# Substitutions in a nanobody against an NTF2 fold immunity protein

The target is an NTF2 fold immunity protein from the Chryseobacterium group.

Target sequence: MKIYLFFLLIVLSCNKKEEVSKYNYQNLSGQEKSQKAIEIAEEKFNEVYGKETMAKEQPLKAKKINDSVWFVSGTFNSKGFGGVAFGEVDVKNQRVIKYSHGE

Starting nanobody, numbered sequentially: QVQLVETGGGLVQAGGSLRLSCAASGNNIGTSTMGWFRQAPGKQRELVAAIQPYIPPYYADSVKGRFTISRDNTKGSVYLQMNSLKPEDTAVYYCAASRSVSPGTKIIYWGRGTQVTVSS

In silico complex, binder last:
């Protein structure tokens, strides 16, 4: 009797420990904001252009435009010569403002 | 069709400079991605520099700080300024242009190449 209750409690406790961290823009460092811009842009670029295309344009690089907006672009390489994805990311509001892909 | 013609190659002493030009025959290629590749004897062709609208130019690590790519958007011409040349920069240099044909499909156009020889 007690052994079965003990195993049930262990299983239940293992399943309940995930808590999503709150997004606090004000506490992000410049490097953390830059990396967040890349993550937000990458999700959009994968959705629009596909993961296979975007794998050829890695890594993504971010450059600050102003306090809340970063420019994110892909990397040229000889195997994927041609245009790369680029866009502007509002890191404060966690959205892509605009995006395109070069020819 | 797009045709690319490279000029400006030649023989130069180490430490010298050359400026390559790529003239494009074709309408309105200023929106294309353009670049310079090079191929030394017995080696694979490698990307040296690339330029696309709205993003910073790309440079291979071996040429950063020495080479500068630029574009005349009105002419659709592309240039490679090569400074502080080294014997290892000796190669045939090719201009390349990319055009989208349809979603997910691109054509790469190649010039015939211009020889750059850097002597010690």
């Amino acid at each position: 009797m007690k052994i079965y209750l003990f195993f049930l409690l262990i299983v239940l406790s293992c399943n309940k420990k995930e808590e999503v961290s709150k997004y606090n823009y004000q506490n992000l460092s410049g490097q953390e904001k830059s990396q967040k811009a890349i993550e937000i842009a990458e999700e959009k670029f994968n959705e629009v252009y596909g993961k296979e295309t975007m794998a050829k344009e890695q890594p993504l690089k971010a450059k600050k435009i102003n306090d809340s907006v970063w420019f994110v672009s892909g990397t040229f390489n000889s195997k994927g010569f041609g245009g790369v994805a680029f866009g502007e990311v509002d890191v404060k509001n966690q959205r892509v403002i605009k995006y395109s892909h070069g020819e | 069709q797009v045709q690319l013609v490279e000029t400006g190659g030649g023989l130069v002493q180490a430490g010298g400079s050359l400026r390559l030009s790529c003239a494009a025959s074709g309408n309105n290629i200023g929106t294309s991605t353009m670049g310079w590749f090079r191929q030394a004897p017995g080696k694979q062709r490698e990307l040296v520099a690339a330029i696309q609208p709205y993003i910073p130019p790309y440079y291979a690590d071996s040429v950063k700080g020495r080479f500068t790519i630029s574009r005349d958007n009105t002419k659709g011409s592309v240039y490679l300024q090569m400074n502080s040349l080294k014997p290892e920069d000796t190669a045939v240099y090719y201009c390349a242009a990319s055009r989208s044909v349809s979603p997910g499909t691109k054509i790469i156009y190649w010039g015939r190449g211009t020889q750059v020889t850097v002597s010690s």

All structures and binding outcomes here are computed predictions, and none has been measured.

## Mutant 1: p.Ile55Phe

In the starting binder, our first template, Ile55 of CDR2 rests against the target's Phe71, Phe76 and Phe86. What does phenylalanine do here?

Result: Predicted affinity rises, and this mutant becomes the template. Phe55 lies against target Ser73, Val84 and Phe86, a largely nonpolar patch that may suit a broad ring. Contacts also shift elsewhere: binder Gln52 loses its hydrogen bond to target Val84, while CDR3 reaches target Tyr49 and Thr53.

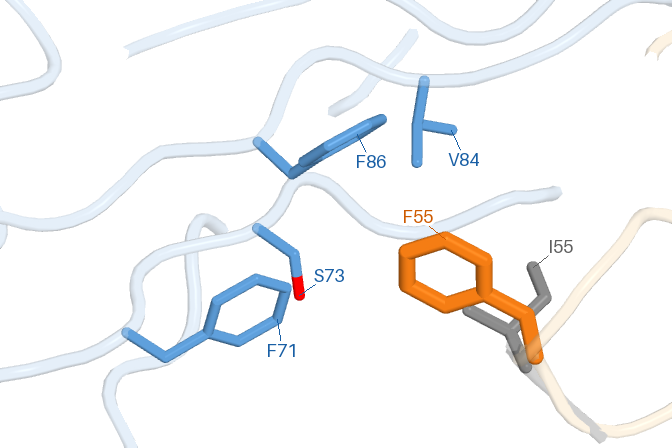
p.Ile55Phe near target Phe71, Ser73, Val84 and Phe86, with the old binder laid onto the new pose (old side chain gray, new orange, target blue). Only one of the repeated predictions is pictured each time, with dashes for its possible hydrogen bonds; a bond that most other predictions lack is treated as absent in the text.

## Mutant 2: p.Tyr54Pro

In this template, Tyr54 of CDR2 makes no consistent contact with the target. How does proline fare?

Result: The mutant ranks lower and is set aside. Pro54 finds no lasting partner either, and CDR3 loses target Tyr49 and Thr53. Proline restricts the backbone, so it may reposition the loop in a way that suits this template poorly.

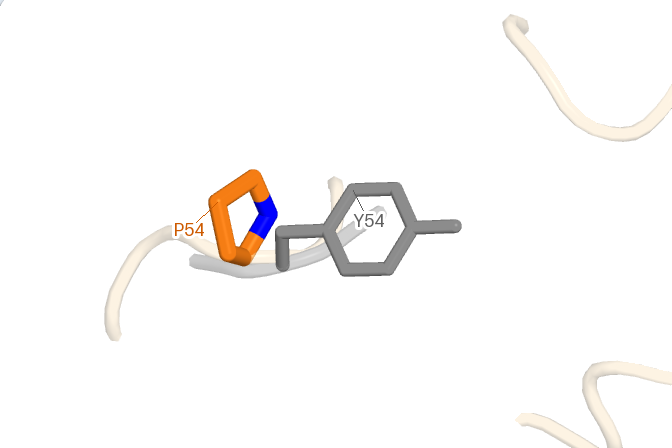
p.Tyr54Pro, with no target residue near enough to draw.

## Mutant 3: p.Met34Phe, p.Gln52Ile and p.Phe55Ile

Binder Met34 grazes target Phe81, Gln52 skims target Phe76, Gly83 and Val84, and Phe55 covers target Ser73, Val84 and Phe86. What follows from changing all three?

Result: Computed binding goes up, and all three substitutions enter the template. Ile52 settles against target Phe76, the restored Ile55 meets Phe76 and Val84, and Phe34 stays peripheral. Binder Thr31 and Thr33 gain hydrogen bonds to the target backbone. Nonpolar isoleucine plausibly suits the Phe76 ring better than glutamine, but no single substitution can be credited.

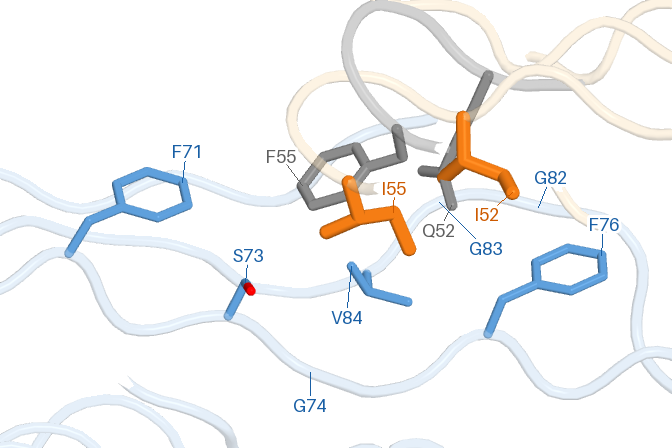
p.Phe55Ile and p.Gln52Ile, with target residues including Phe71, Phe76 and Val84.

## Mutant 4: p.Thr33Ile

Thr33 of CDR1 nestles against target Phe81 and Gly82 and hydrogen-bonds to the backbone of Gly82, Gly83 and Glu103. What happens with isoleucine, which is also branched?

Result: Predicted affinity falls sharply, so Thr33 stays. Ile33 touches the same residues but forms none of those hydrogen bonds. The likely problem is that target backbone groups accustomed to a hydroxyl now face a larger, nonpolar side chain.

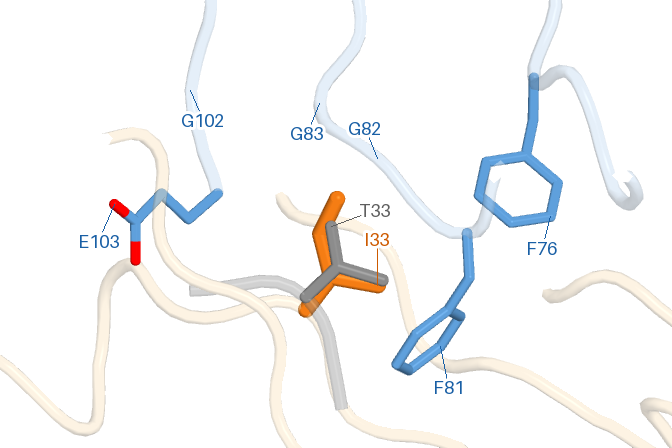
p.Thr33Ile among target Phe81, Gly82, Gly83 and Glu103.

## Mutant 5: p.Tyr58Leu

Tyr58 of CDR2 lies across target Phe76 and Ser78. How does leucine compare?

Result: This mutant is predicted to bind much more weakly and is dropped. Leu58 keeps Phe76 but loses Ser78, and binder Thr33 loses its bond to target Gly82. Being hydrophobic seems insufficient here, perhaps because tyrosine's reach and flat shape matter.

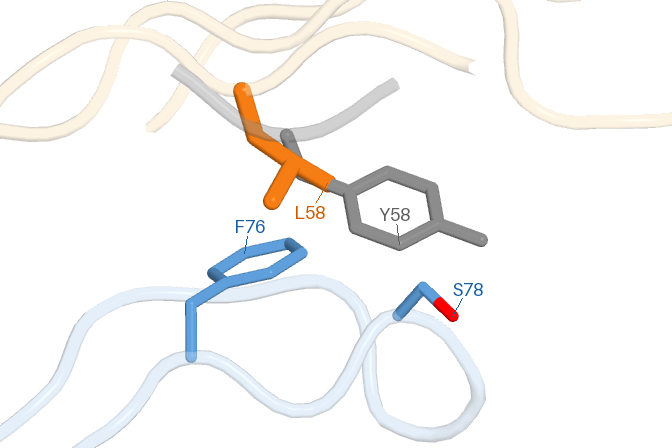
p.Tyr58Leu beside target Phe76 and Ser78.

## Mutant 6: p.Ile55Gly

Binder Ile55 sits against target Phe76 and Val84. What is the effect of removing its side chain?

Result: The mutant ranks far below the template, which is kept. No reliable binding arrangement emerges, so new contacts cannot be read. Glycine probably leaves the nonpolar patch uncovered and loosens CDR2.

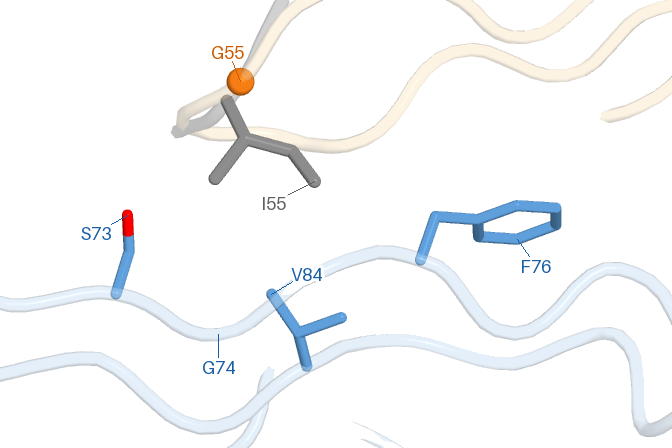
p.Ile55Gly near target Ser73, Gly74, Phe76 and Val84.

## Mutant 7: p.Thr33Trp

Binder Thr33 contacts target Phe81 and bonds to the backbone at Gly82, Gly83 and Glu103. What does tryptophan do there?

Result: Computed binding goes down steeply, and the template stands. The complex is too uncertain to interpret, but a bulky indole probably cannot fit where threonine approaches the target backbone so closely.

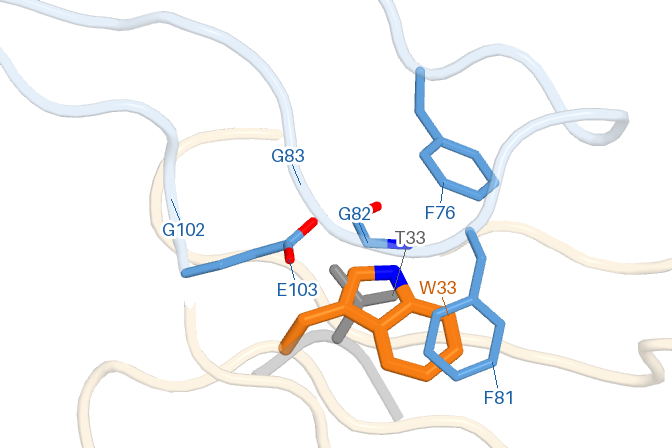
p.Thr33Trp with target Phe76, Phe81, Gly82, Gly83 and Glu103.

## Mutant 8: p.Asn28Lys, p.Tyr54Thr and p.Tyr58Arg

Binder Asn28 brushes target Glu103, Tyr54 now touches target Phe86, and Tyr58 spans target Phe76 and Ser78. How does this more positively charged combination fare?

Result: It is far inferior by the score, with no trustworthy placement on the target, and is discarded. Both tyrosine rings are gone. The leucine result makes position 58 a suspect, though the three effects cannot be separated.

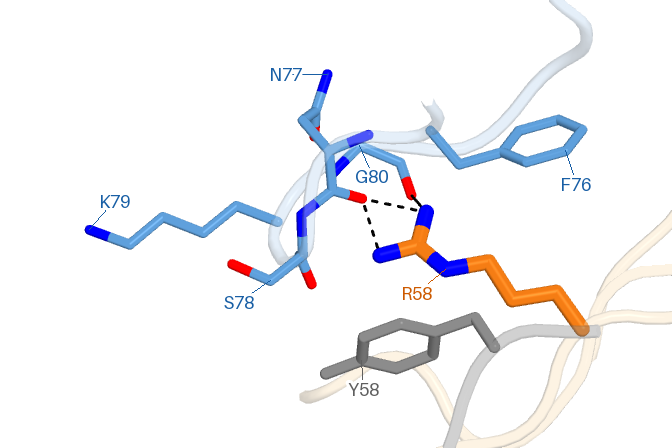
p.Tyr58Arg beside the target stretch from Phe76 to Gly80.

## Mutant 9: p.Ala97Leu

Ala97 of CDR3 makes only glancing contact with target Phe81. Does a larger side chain make a difference?

Result: Predicted affinity is essentially unchanged, and the template keeps alanine. Leu97 is just as marginal to Phe81, suggesting that the added bulk points away from the interface. Binder Lys106 trades contact with target Gly82 for a hydrogen bond to the Phe81 backbone.

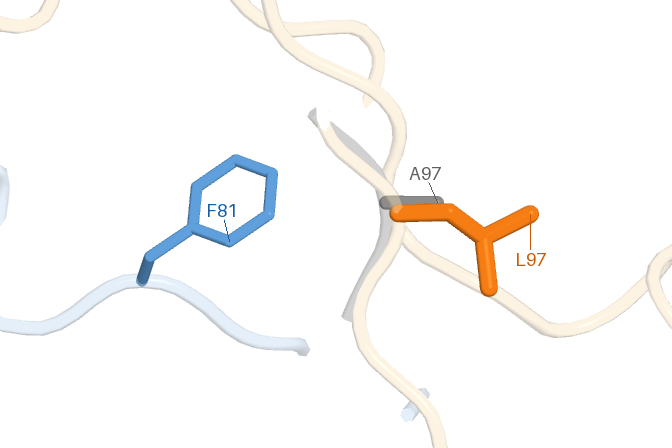
p.Ala97Leu near target Phe81.

## Mutant 10: p.Tyr54Pro

Binder Tyr54 rests on target Phe86, in a template that now carries Phe34, Ile52 and Ile55. What does proline do in this setting?

Result: The mutant is predicted to bind more tightly and becomes the template. Pro54 meets both Phe71 and Phe86 of the target, and binder Lys106 gains contact with target Phe81. Proline's nonpolar ring fits well against aromatic faces. The same substitution ranked lower in mutant 2, where it reached neither, so its value apparently depends on how the surrounding residues position the loop.

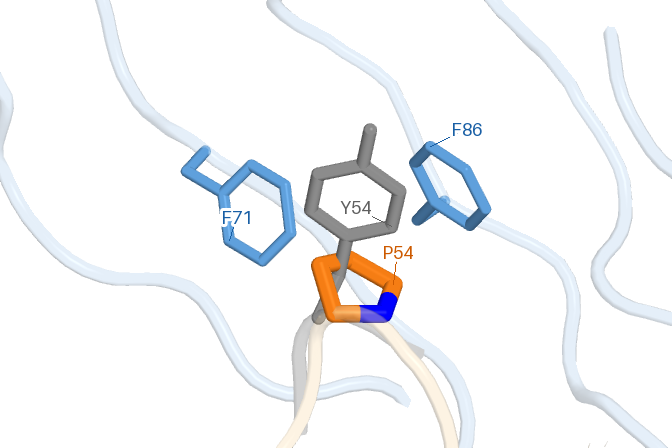
p.Tyr54Pro with target Phe71 and Phe86.

## Mutant 11: p.Ser32Asp

Ser32 of CDR1 lies at the fringe of target Glu103. What follows from introducing aspartate?

Result: Predicted affinity falls a long way, and serine is retained. Asp32 contacts Glu103 and hydrogen-bonds to its backbone, but binder Thr31 loses its bonds to Glu103 and Thr33 its bond to target Gly83. An acid beside an acid may displace the loop, costing more than the new bond provides.

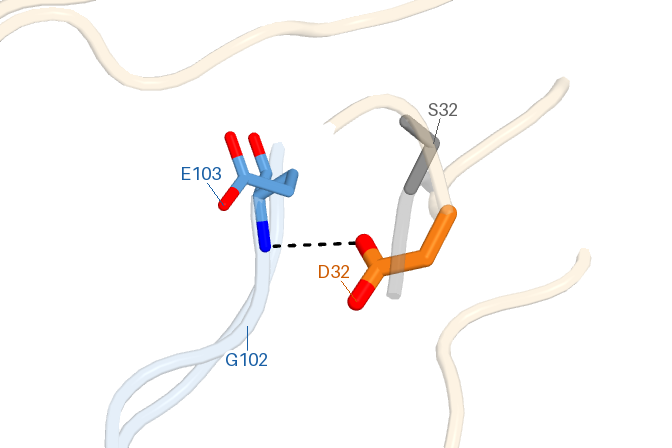
p.Ser32Asp next to target Gly102 and Glu103.

## Mutant 12: p.Ser32Phe, p.Gly35Leu and p.Tyr58His

Binder Ser32 and Gly35 only skim target Glu103 and Phe81, respectively, while Tyr58 covers target Phe76 and Ser78. What happens when the first two grow and the third becomes histidine?

Result: The combination ranks much lower and is not carried forward. Its position on the target is uncertain. Crowding around binder Thr33 or the loss of Tyr58 could each be responsible.

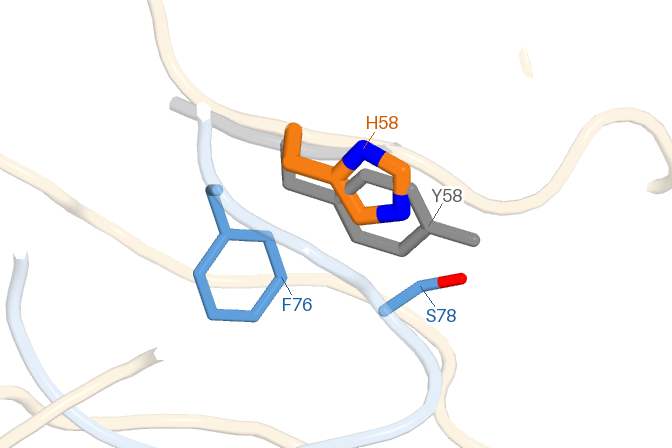
p.Tyr58His near target Phe76 and Ser78, with the mutant laid onto the template's pose.

## Mutant 13: p.Ile52Val

Binder Ile52 leans on target Phe76. How does valine, one carbon smaller, compare?

Result: Computed binding holds about level, and Ile52 remains. Val52 still reaches Phe76, and binder Ala50 now touches that ring too. Either branched, nonpolar side chain appears adequate.

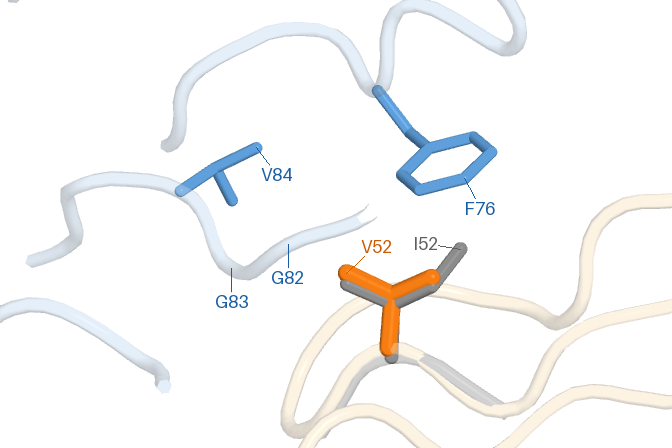
p.Ile52Val with target Phe76, Gly82, Gly83 and Val84.

## Mutant 14: p.Thr31Gly

Binder Thr31 hydrogen-bonds to target Glu103 through both its side chain and its backbone. What does glycine change?

Result: The two designs rank about equally, so the template is unchanged. Gly31 preserves the backbone-to-backbone bond. The hydroxyl's bond seems dispensable, perhaps because water can take its place.

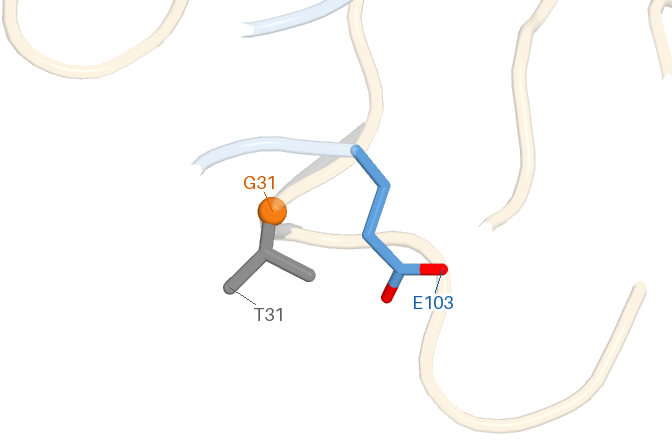
p.Thr31Gly beside target Glu103.

## Mutant 15: p.Lys106Tyr

Lys106 of CDR3 runs along target Phe81 and Gly82 and hydrogen-bonds to the Phe81 backbone. What does an aromatic residue do here?

Result: Predicted affinity falls, and lysine stays. Tyr106 contacts target Gly82 and Glu103 and bonds to the Gly83 backbone, while binder Thr33 loses its own bond to Gly83. Binder Arg99 also loses a salt bridge, and Ser100 a backbone hydrogen bond, both to Glu103. The ring seems to disrupt an existing polar network.

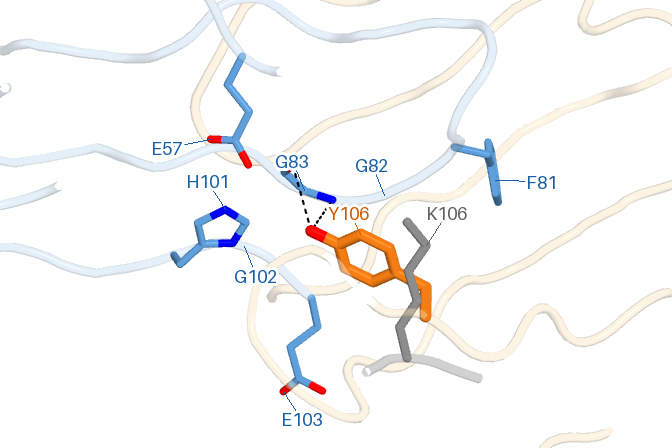
p.Lys106Tyr with target residues including Phe81, Gly82, Gly83 and Glu103.

## Mutant 16: p.Tyr58Gly

Binder Tyr58 bridges target Phe76 and Ser78. How does the design fare with no side chain there?

Result: It is predicted to bind far more weakly, and tyrosine is kept. No dependable complex is obtained. Together with the leucine mutant, this suggests that the ring's coverage of this target loop is important.

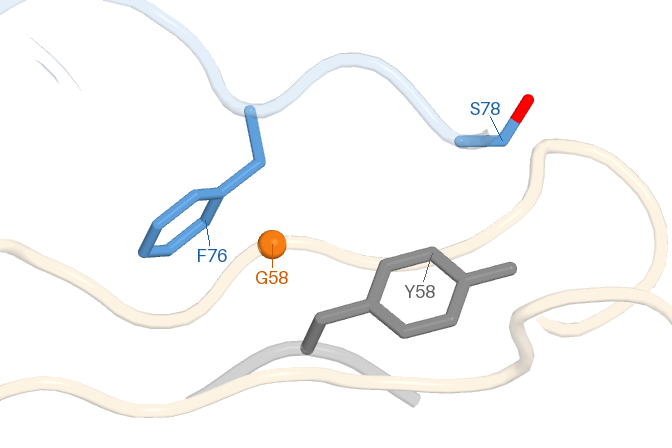
p.Tyr58Gly near target Phe76 and Ser78.

## Mutant 17: p.Thr33Pro

Binder Thr33 touches target Phe81 and Gly82, bonds to the Gly83 and Glu103 backbone, and pairs its own backbone with Glu103. What does proline do?

Result: Computed binding drops greatly, leaving the template in place and the mutant's contacts unresolved. Proline has neither a hydroxyl nor a backbone NH, so it probably cannot sustain threonine's hydrogen bonds.

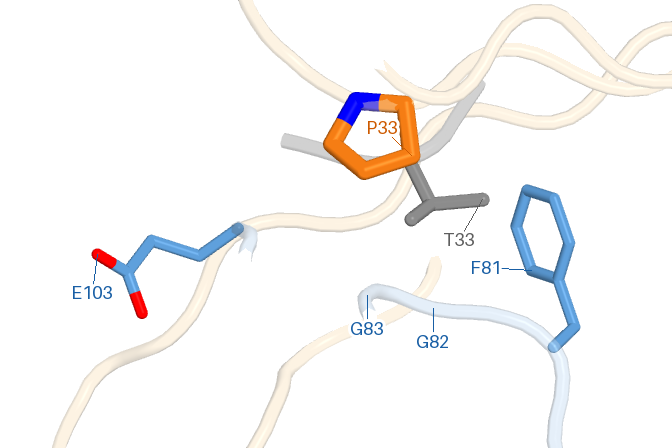
p.Thr33Pro with target Phe81, Gly82, Gly83 and Glu103.

## Mutant 18: p.Thr31Lys, p.Phe34Lys and p.Ile55His

Binder Thr31 bonds to target Glu103, Phe34 grazes target Phe81, and Ile55 contacts target Val84. What comes of two lysines and a histidine?

Result: The mutant is greatly inferior by the score and is dropped. Lys31 and Lys34 hardly engage the target, while His55 bonds to target Ser73 and touches Phe86. Binder Pro54 loses target Phe71, Lys106 loses its packing against target Phe81, and Arg99 loses its salt bridge. Position 34 usually faces a nanobody's core, where lysine would be disruptive, but the cause is not isolated.

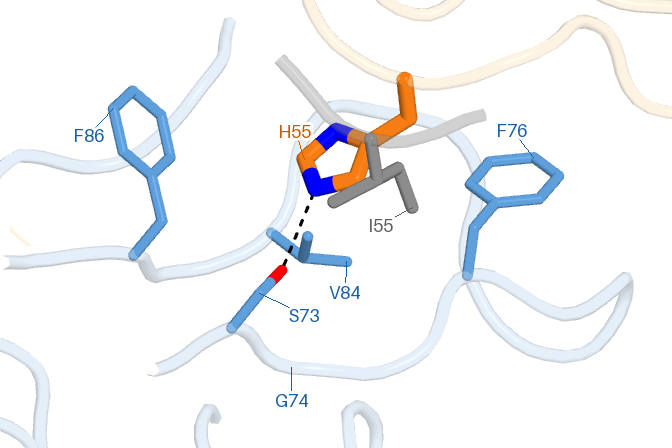
p.Ile55His among target Ser73, Phe76, Val84 and Phe86.

## Mutant 19: p.Thr33Asn

Binder Thr33 fits against target Phe81 and Gly82 while bonding to the Gly83 and Glu103 backbone. How does another small polar residue compare?

Result: Predicted affinity falls heavily, with no credible bound arrangement, and threonine stays. Asparagine can form hydrogen bonds, but its amide is longer and differently oriented. All four replacements at this position suggest a need for threonine's particular size and hydroxyl placement.

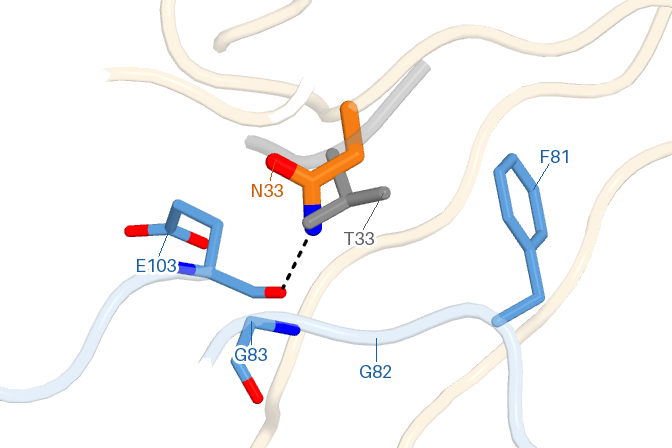
p.Thr33Asn near target Phe81, Gly82, Gly83 and Glu103.

## The final design

Mutant 10 is the best overall. It differs from the start by p.Met34Phe, p.Gln52Ile and p.Tyr54Pro, ranks far higher, and has a confidently predicted interface.

Final sequence: QVQLVETGGGLVQAGGSLRLSCAASGNNIGTSTFGWFRQAPGKQRELVAAIIPPIPPYYADSVKGRFTISRDNTKGSVYLQMNSLKPEDTAVYYCAASRSVSPGTKIIYWGRGTQVTVSS

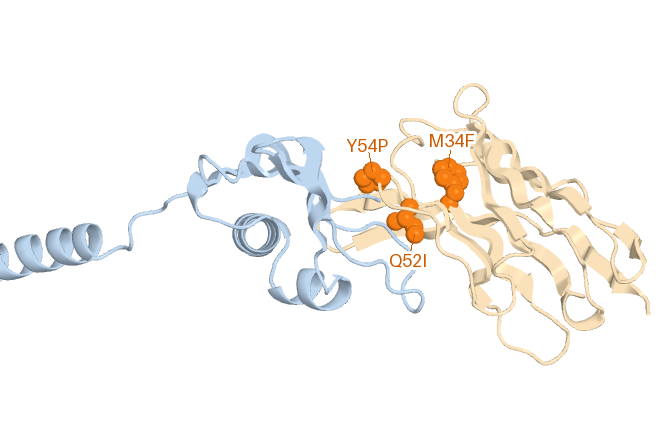
The final complex, with the target pale blue, the binder pale orange and side chains that differ from the start as orange spheres.

## What this target wants from a binder

The predictions favor nonpolar cover for the target's Phe71, Phe76, Val84 and Phe86. On the binder, that means isoleucine or valine at 52, a substantial hydrophobic residue at 55, tyrosine at 58 and, with these neighbours, proline at 54. Binder Phe37, Leu47, Ala96, Ser98, Lys106 and Ile108 surround target Phe81, though of these only Lys106 is varied here.

They also favor precise polar partners for the target's Gly83 and Glu103. Binder Thr33 is central, supported by the backbone at 31, Ser98, Ser100 and the Arg99 salt bridge. The side chains at 31 and 97 show some freedom.

The changes to avoid, by these predictions, are replacing the binder's Thr33 or Tyr58, emptying position 55, placing an acid at 32 and putting tyrosine at 106. A new contact appears to be of little value when it displaces the hydrogen bonds already there.